# A nanobody against a bacterial DUF1971 protein, swap by swap

The target is a bacterial DUF1971 domain-containing protein, and the binder is a nanobody (VHH). None of these binders has been made or assayed: all structures and binding effects are computed.

Target sequence: MISPVLPGNVQKYAETPMFTETSVPKKLLGLDDNKPGVWGRIVVIQGQLDYIIPGSPEQRYRLSPEQYGIIRPTELHRVELVGNVRFKVEFLKKGKGAEA

Starting design: QVQLVETGGGLVQPGGSLRLSCTASGFTVSDATMNWVRQAPGKGLEWLSGISAGEGVPYYADSVKGRFTISRDNAKNTLYLQMNSLQPDDTAVYFCAKDRDDWGPPASEEDLDIWGQGTQVTVSS

Here is the predicted structure of the unmutated complex.
């Protein structure tokens, strides 16, 4: 399964603070989704984290500083801790790129 | 019945600090995702920061990250915006607003269903 990719016409407009294995929101450890039109990008600074899309079969992506995760709008997902980690979540949406 | 009231605006010199308050009635602030938005003179709305329902995860626009801090006091049913290192470009009317959804920054102003009346912040040398 190929990892999701961001569309070329989205721009970052928000981010969370840095989370660790002790500060990760419970909402991310359980099943969650983003608003319509809002993409997420999980950026691992240190360590590793698993990004999971439920299904038959379940899709799993090991995230690291070399590989960020992509949250598609409205797609149900969760994260699992692998060990010590530092990461943040960036939020992206379509800008006015069609004009530019 | 449902209402948001901002206070704490005023005149401040460049480099100064100000803390805005937003008191809610008719709902519990910790049950909602809450946001701060501003409108500078002659400009459109600019979303600044939000804090999620429940756990209170904050998130920020790049323009204010590091200078502004969102928080809430559940006992007082009040949302705050601490603004530091203020500059003339921060002059605006500041609004607090409730998101209709319980997670994430708004995709557009249409996601914000309850608004306060706003409080004026003026940064002038």
């Amino acid at each position: 399964m190929i990892s999701p990719v961001l569309p070329g016409n989205v721009q970052k407009y928000a981010e969370t603070p840095m989370f660790t294995e002790t500060s990760v929101p419970k909402k991310l450890l359980g099943l969650d989704d983003n608003k319509p039109g809002v993409w997420g990008r999980i950026v691992v600074i240190q360590g590793q984290l698993d990004y999971i899309i439920p299904g038959s079969p379940e899709q799993r992506y090991r995230l690291s500083p070399e590989q960020y995760g992509i949250i598609r709008p409205t797609e149900l997902h969760r994260v699992e801790l692998v060990g010590n980690v530092r990461f943040k979540v960036e939020f992206l949406k379509k800008g006015k790129g069609a004009e530019a | 019945q449902v209402q948001l009231v901002e206070t704490g605006g005023g005149l401040v010199q460049p480099g100064g600090s100000l803390r805005l308050s937003c008191t809610a009635s008719g709902f519990t602030v910790s049950d909602a995702t809450m946001n701060w938005v501003r409108q500078a003179p002659g400009k459109g709305l600019e979303w600044l920061s939000g804090i999620s329902a429940g756990e209170g995860v904050p998130y920020y626009a790049d323009s204010v990250k590091g200078r502004f801090t969102i928080s809430r006091d559940n006992a007082k049913n009040t949302l705050y915006l601490q603004m530091n290192s203020l500059q003339p470009d921060d002059t605006a009317v500041y609004f607090c607003a409730k998101d209709r959804d319980d997670w994430g920054p708004p995709a557009s102003e249409e996601d914000l269903d309850i608004w306060g009346q706003g409080t004026q912040v003026t940064v002038s040398s």

Numbering is sequential along each chain, not by an antibody scheme. The binder's CDR3 lies across target Tyr13, Lys27, Lys35, Phe91 and Lys93. Its CDR2 meets target Pro17, Phe19 and Pro25 to Lys27, while its framework touches the target strand from Lys12 to Glu15. Each step starts from the baseline, the best design so far.

## 1. Glu55→Asp and Tyr59→Trp

In CDR2, Glu55 rests on target Pro25 and Lys26 and hydrogen-bonds to the backbone of Lys26 and Lys27. Binder Tyr59 grazes target Glu15 and Thr16.

The pair is predicted to be deleterious. Trp59 settles against target Thr16 and Phe91, but Asp55 loses the hydrogen bonds, probably for lack of reach. Binder Tyr60 also loses its backbone bond to target Glu15.

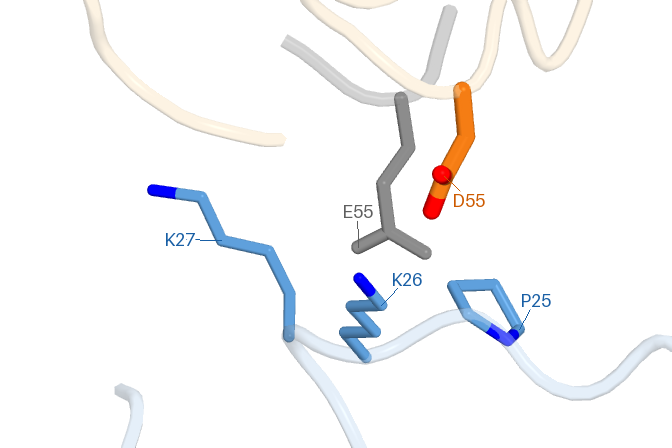
Glu55→Asp beside target Pro25, Lys26 and Lys27, with the old side chain gray, the new one orange and target residues blue. Dashes in these pictures mark polar contacts in a single prediction; the discussion ignores those that don't recur across predictions.

## 2. Glu55→Asp and Val57→Ile

Glu55, which holds the target backbone at Lys26 and Lys27, now changes alongside Val57, which touches target Phe19 and Pro25.

The predicted effect is deleterious. Ile57 keeps valine's contacts, while Asp55 retains only the bond to target Lys26. The shorter acid is again the likelier cause.

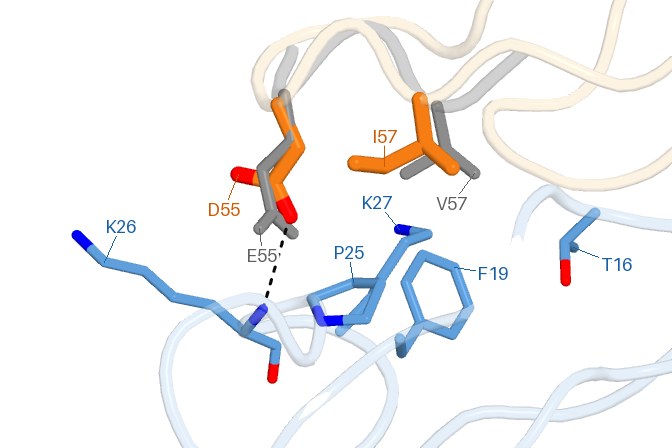
Glu55→Asp and Val57→Ile near target Phe19, Pro25, Lys26 and Lys27.

## 3. Pro58→Ile and Asp111→Tyr

Pro58 in CDR2 sits against target Pro17, and Asp111 in CDR3 forms a salt bridge with target Lys35.

Together the swaps are predicted to be deleterious. Ile58 keeps the same partner, but Tyr111 merely leans on the lysine, which also loses a hydrogen bond to binder Pro105. Packing may be a poor substitute for these polar contacts.

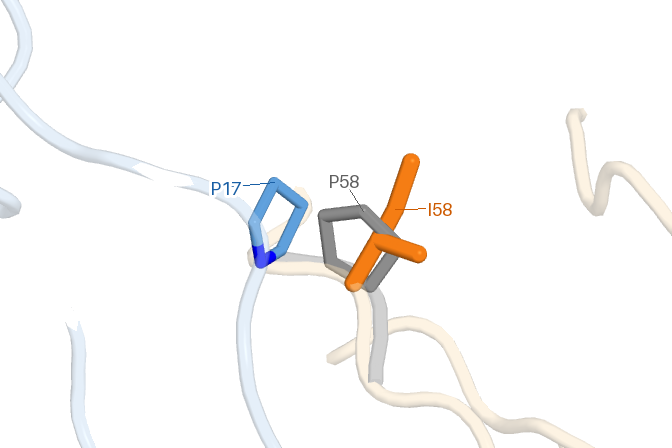
Pro58→Ile beside target Pro17.

## 4. Asp101→Ser and Ala107→Leu

In CDR3, Asp101 lies against target Lys35, and Ala107 makes a backbone hydrogen bond to target Lys93.

This step is predicted to be beneficial, and both swaps enter the baseline. Ser101 hydrogen-bonds to target Lys35. Leu107 keeps the backbone bond and adds packing against target Gly37, Val38 and Lys93, while binder Tyr59 closes onto target Thr16. Either the new bond or the added nonpolar burial could explain the gain.

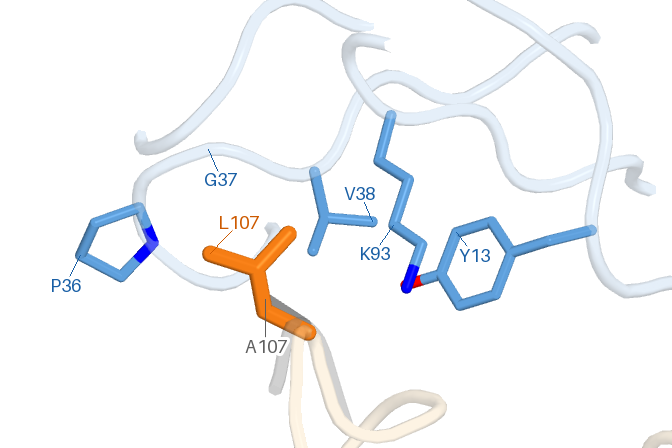
Ala107→Leu among target Gly37, Val38 and Lys93.

## 5. Gly54→Asp and Pro106→Ala

Gly54 in CDR2 has no lasting contact with the target. Pro106 in CDR3 only brushes target Tyr13 and Lys35.

The combination is predicted to be deleterious. Neither position changes partners, yet Ser101 and Leu107 lose their hydrogen bonds to target Lys35 and Lys93, respectively. Removing proline's rigid ring may loosen CDR3.

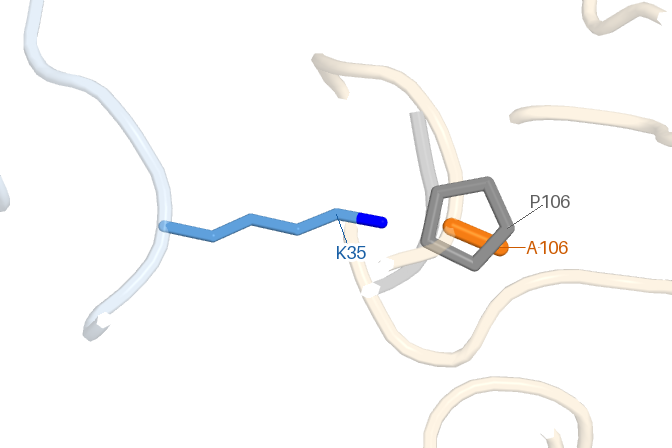
Pro106→Ala near target Lys35.

## 6. Pro58→Leu and Trp103→Tyr

Pro58 contacts target Pro17, and Trp103 in CDR3 leans on target Lys27.

Predicted to be beneficial, the pair joins the baseline. Leu58 stays on target Pro17. Tyr103 lies against target Lys27 and Lys35 and hydrogen-bonds to Asp33, although binder Gly104 loses its bond to Lys35. A smaller ring with a hydroxyl plausibly suits this charged patch, but Leu58 may contribute too.

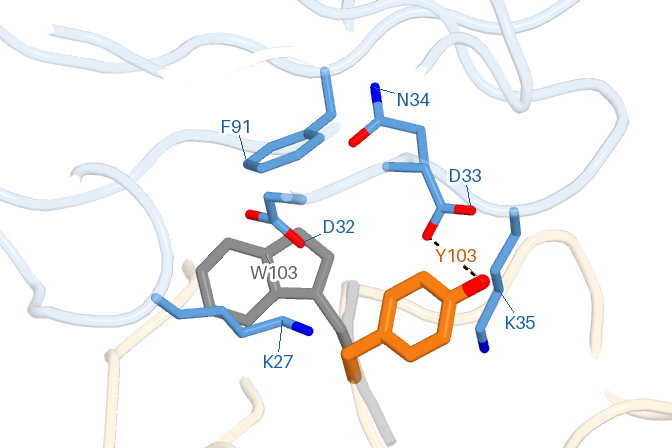
Trp103→Tyr with target Lys27, Asp33 and Lys35.

## 7. Tyr103→Lys and Leu107→Val

Tyr103 bonds to target Asp33 and touches Lys27 and Lys35. Binder Leu107 covers target Val38 and Lys93.

The change is predicted to be neutral, so the baseline stands. Lys103 forms a salt bridge with target Asp33. Val107 touches target Lys35 and Val38 and keeps the backbone bond to Lys93. Each seems to preserve its predecessor's main role, though opposing effects could also cancel.

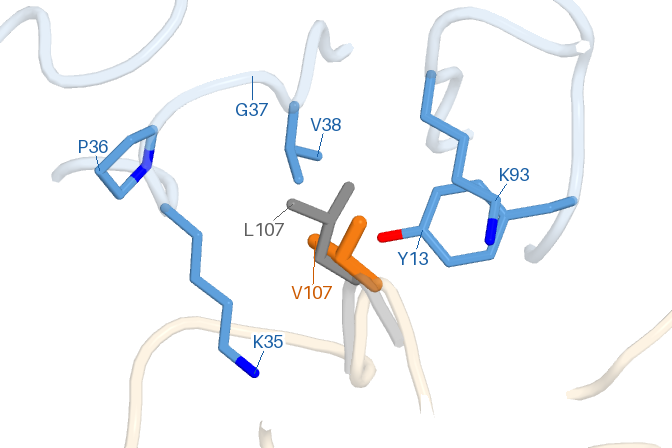
Leu107→Val beside target Lys35, Val38 and Lys93.

## 8. Glu55→Gly and Tyr103→Trp

Glu55 hydrogen-bonds to the backbone of target Lys26 and Lys27, and Tyr103 to target Asp33.

These swaps are predicted to be strongly deleterious. Gly55 makes no stable contact. Trp103 lies against target Leu28, Asp32 and Phe91 without bonding to Asp33. Losing polar anchors in both loops probably explains the size of the drop.

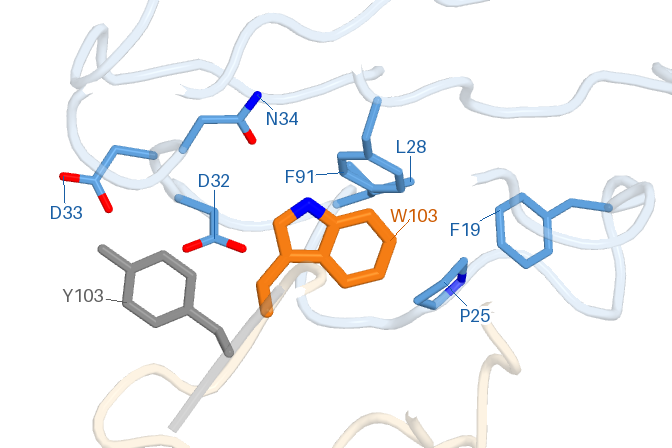
Tyr103→Trp among target Leu28, Asp32, Asp33 and Phe91.

## 9. Tyr59→Leu and Tyr103→Phe

Tyr59 now rests on target Thr16 and Phe91. Tyr103 meets target Lys27, Asp33 and Lys35.

A deleterious effect is predicted. Leu59 keeps only target Phe91. Phe103 touches target Lys27 and Phe91 but has no hydroxyl to offer Asp33. The missing bond and the reduced packing at position 59 may both matter.

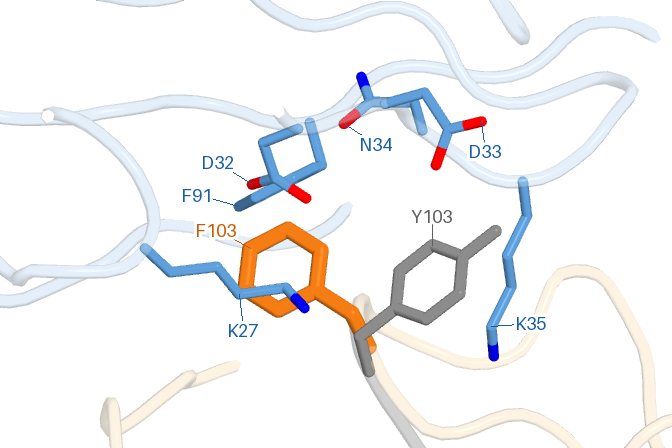
Tyr103→Phe near target Lys27, Asp33 and Phe91.

## 10. Val57→Leu and Asp99→Glu

Val57 touches target Pro25, while Asp99 in CDR3 pairs with the charge of target Lys35.

The result is predicted to be strongly deleterious. Glu99 keeps the salt bridge and Leu57 adds target Phe19, while binder Tyr60 leaves target Pro17. These modest contact changes do not explain so large a loss.

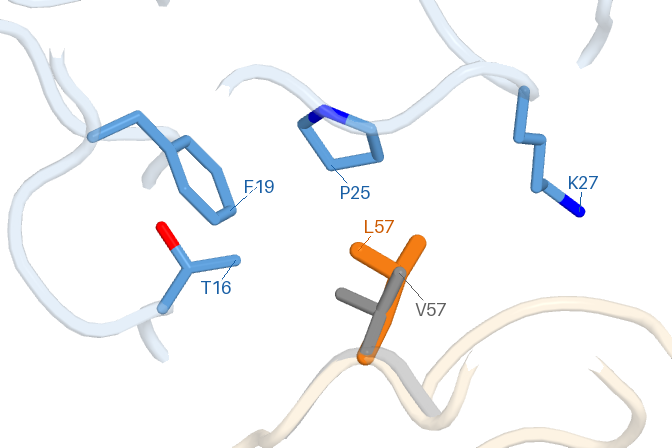
Val57→Leu beside target Phe19 and Pro25.

## 11. Tyr103→Trp and Leu107→Ala

Both positions revert to their starting residues. Tyr103 bonds to target Asp33, and Leu107 lies on target Val38 and Lys93.

The reversion is predicted to be deleterious. Trp103 bonds to target Asp32 instead of Asp33, and Ala107 keeps only its backbone bond to target Lys93. This suggests that the Asp33 bond, leucine's packing or both are useful.

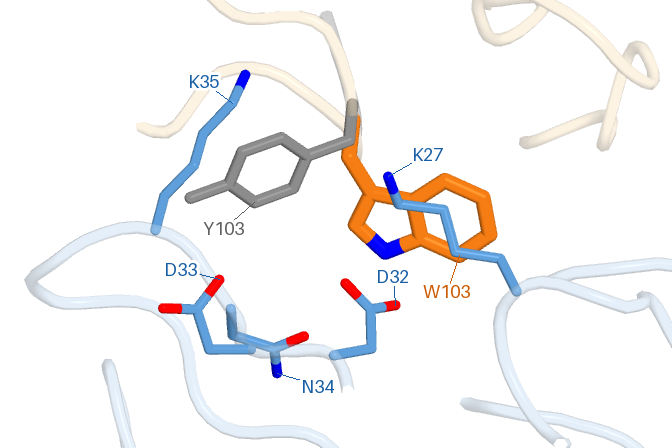
Tyr103→Trp with target Lys27, Asp32 and Asp33.

## 12. Pro105→Met and Pro106→Tyr

In CDR3, Pro105 nestles against target Tyr13, Ala14 and Phe91, and Pro106 makes a backbone hydrogen bond to target Tyr13.

Replacing both is predicted to be strongly deleterious. The binder shifts: Met105 meets target Leu28 and Val89, and Tyr106 meets target Asp33 to Lys35. Binder Glu55 lets go of target Pro25 and Lys26. The prolines probably set a loop shape that bulkier residues cannot keep.

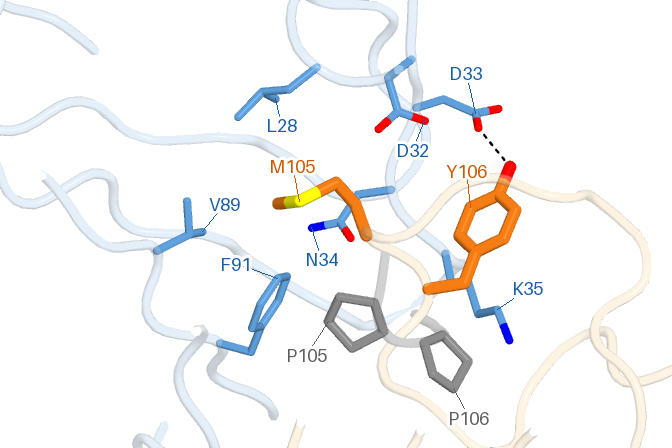
Pro105→Met and Pro106→Tyr near target Leu28, Asp33 to Lys35 and Val89, with the old binder overlaid on the new pose.

## 13. Gly104→Asp and Leu107→Gly

Gly104 skims target Lys35, and Leu107 presses on target Val38 and Lys93.

This pair is predicted to be strongly deleterious. Asp104 gains a salt bridge to target Lys27 and a backbone bond to Lys35, but sits near the like charge of target Asp32. Gly107 offers no packing, and binder Pro105 slips off target Tyr13 and Ala14. Repulsion and lost packing may outweigh the new bonds.

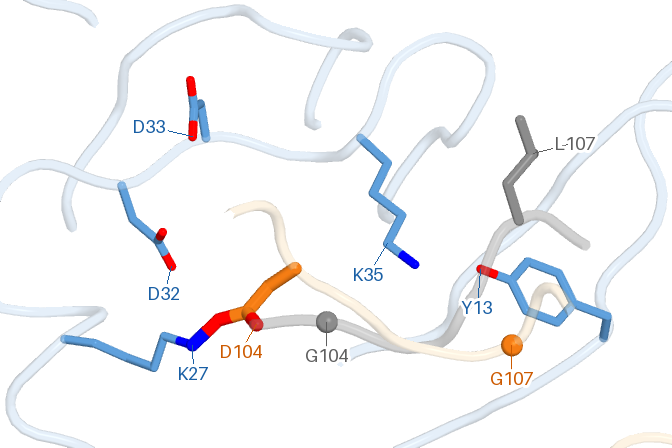
Gly104→Asp and Leu107→Gly near target Tyr13, Lys27, Asp32 and Lys35, with the old binder overlaid on the new pose.

## 14. Glu55→Tyr and Leu107→Asp

Glu55 engages target Pro25 to Lys27, while Leu107 covers target Val38 and Lys93.

The predicted effect is strongly deleterious. The binder cannot be placed reliably, so new contacts are unknown. Tyrosine probably cannot mimic glutamate's hydrogen bonding, and aspartate would put a charge against nonpolar surface.

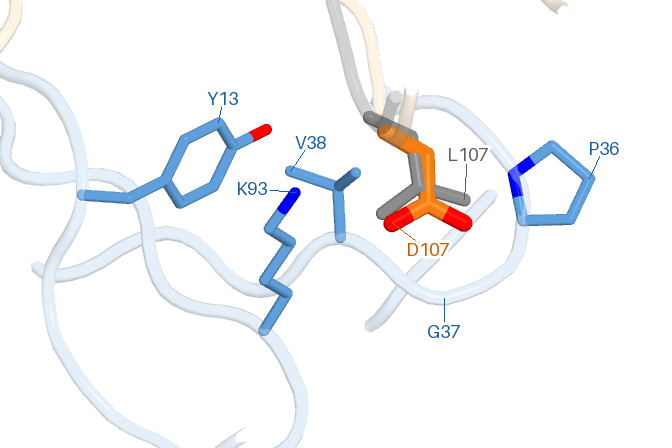
Leu107→Asp with target Gly37, Val38 and Lys93.

## 15. Leu58→Met and Asp99→Trp

Leu58 sits on target Pro17, and Asp99 forms a salt bridge with target Lys35.

The swaps are predicted to be deleterious. Met58 keeps the same partner, whereas Trp99 replaces charge pairing with simple packing, a plausible source of the loss. Binder Pro106 also gives up its bond to target Tyr13.

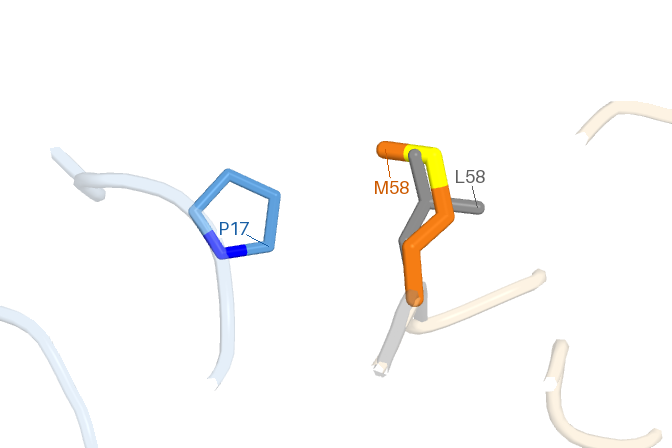
Leu58→Met beside target Pro17.

## 16. Ser52→Arg and Tyr103→His

Ser52 in CDR2 makes no consistent target contact. Tyr103 touches target Lys27 and Lys35 and bonds to Asp33.

The step is predicted to be beneficial and becomes the baseline. Arg52 reaches target Asp32 for a salt bridge, despite lying against the positive target Lys27. His103 bonds to both the side chain and backbone of target Asp33. Binder Asp102 gains a salt bridge to Lys27, perhaps offsetting the repulsion. The richer polar network likely helps, though neither swap is tried alone.

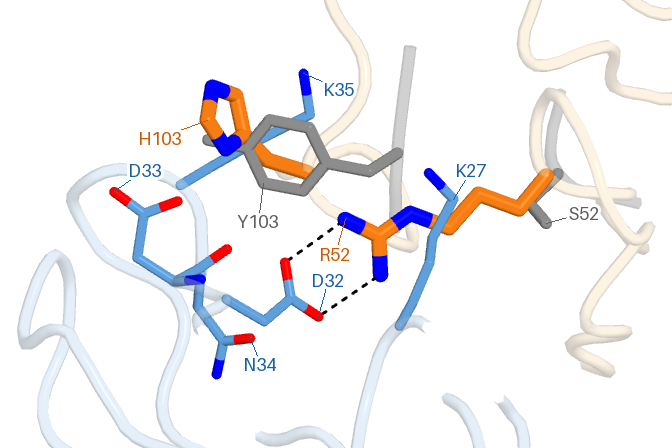
Ser52→Arg and Tyr103→His among target Lys27, Asp32, Asp33 and Lys35.

## 17. Pro105→Leu and Asp111→Glu

Pro105 fits against target Tyr13, Ala14 and Phe91. Asp111 now simply rests on target Lys35.

A strongly deleterious effect is predicted. Glu111 gains a salt bridge to that lysine, but Leu105 keeps only target Phe91. Binder Pro106 loses its bond to target Tyr13, and Leu107 its packing on target Lys93. As in step 12, removing Pro105 appears to unsettle the loop.

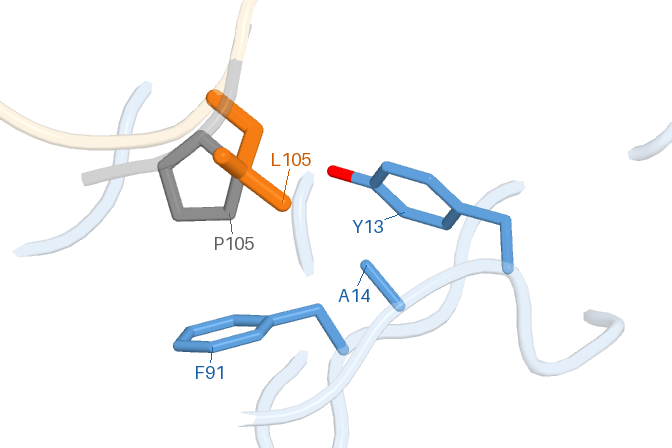
Pro105→Leu against target Tyr13, Ala14 and Phe91.

## 18. Ser101→Trp and Pro106→Trp

Ser101 hydrogen-bonds to target Lys35, and the Pro106 backbone to target Tyr13.

This combination is predicted to be deleterious. Trp106 preserves the backbone bond, but Trp101 only leans on the lysine. Binder Asp102 loses its salt bridge to target Lys27, and Leu107 leaves target Gly37. The large rings may displace their neighbours.

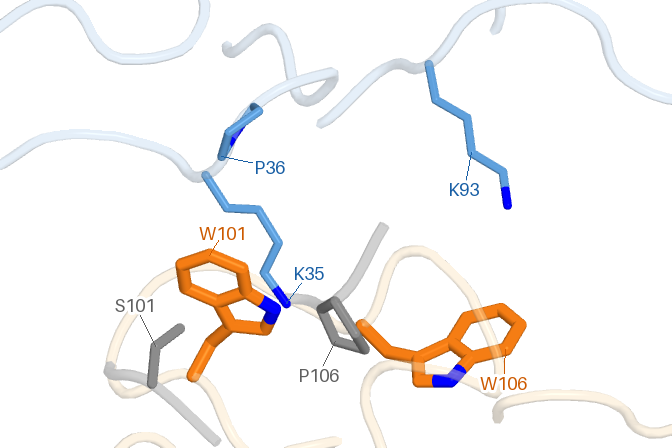
Ser101→Trp and Pro106→Trp near target Lys35, Pro36 and Lys93.

## The final design and what the target wants

The best design is the baseline from step 16, which is predicted to bind far better than the start, with a confidently modelled interface. It carries Ser52→Arg, Pro58→Leu, Asp101→Ser, Trp103→His and Ala107→Leu.

Final sequence: QVQLVETGGGLVQPGGSLRLSCTASGFTVSDATMNWVRQAPGKGLEWLSGIRAGEGVLYYADSVKGRFTISRDNAKNTLYLQMNSLQPDDTAVYFCAKDRSDHGPPLSEEDLDIWGQGTQVTVSS

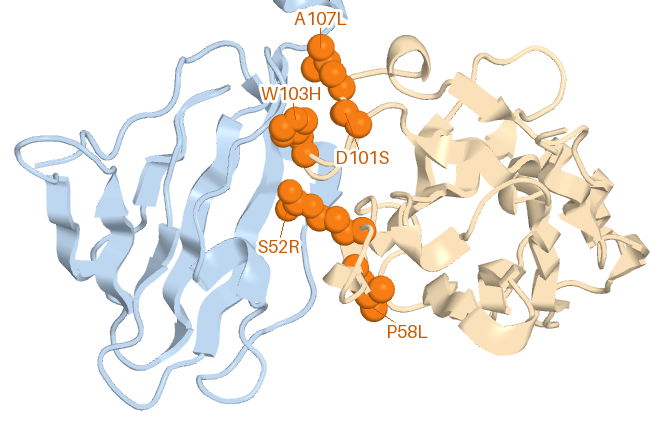
The final complex, with the target pale blue, the binder pale orange and side chains that differ from the start as orange spheres.

Because the swaps come in pairs, preferences at single positions are inferences. The predictions favor polar partners for the target loop from Asp32 to Lys35: binder Arg52 for Asp32, a hydrogen-bond donor such as histidine or tyrosine at 103 for Asp33, and binder Asp99 and Ser101 for Lys35. They also favor Glu55, long enough to reach the backbone of target Lys26 and Lys27, and an acid at 102 facing Lys27.

For packing, the predictions favor binder Pro105 against target Tyr13, Ala14 and Phe91, supported by Pro106, and a branched nonpolar residue at 107 over target Val38. Binder Leu58 and Tyr59 cover target Pro17 and Thr16.

They disfavor shortening or replacing Glu55, removing the CDR3 prolines, putting alanine, glycine or an acid at 107, and crowding target Lys35 with large aromatic rings at 99, 101 or 111. A new salt bridge does not appear to make up for disturbed CDR3 packing.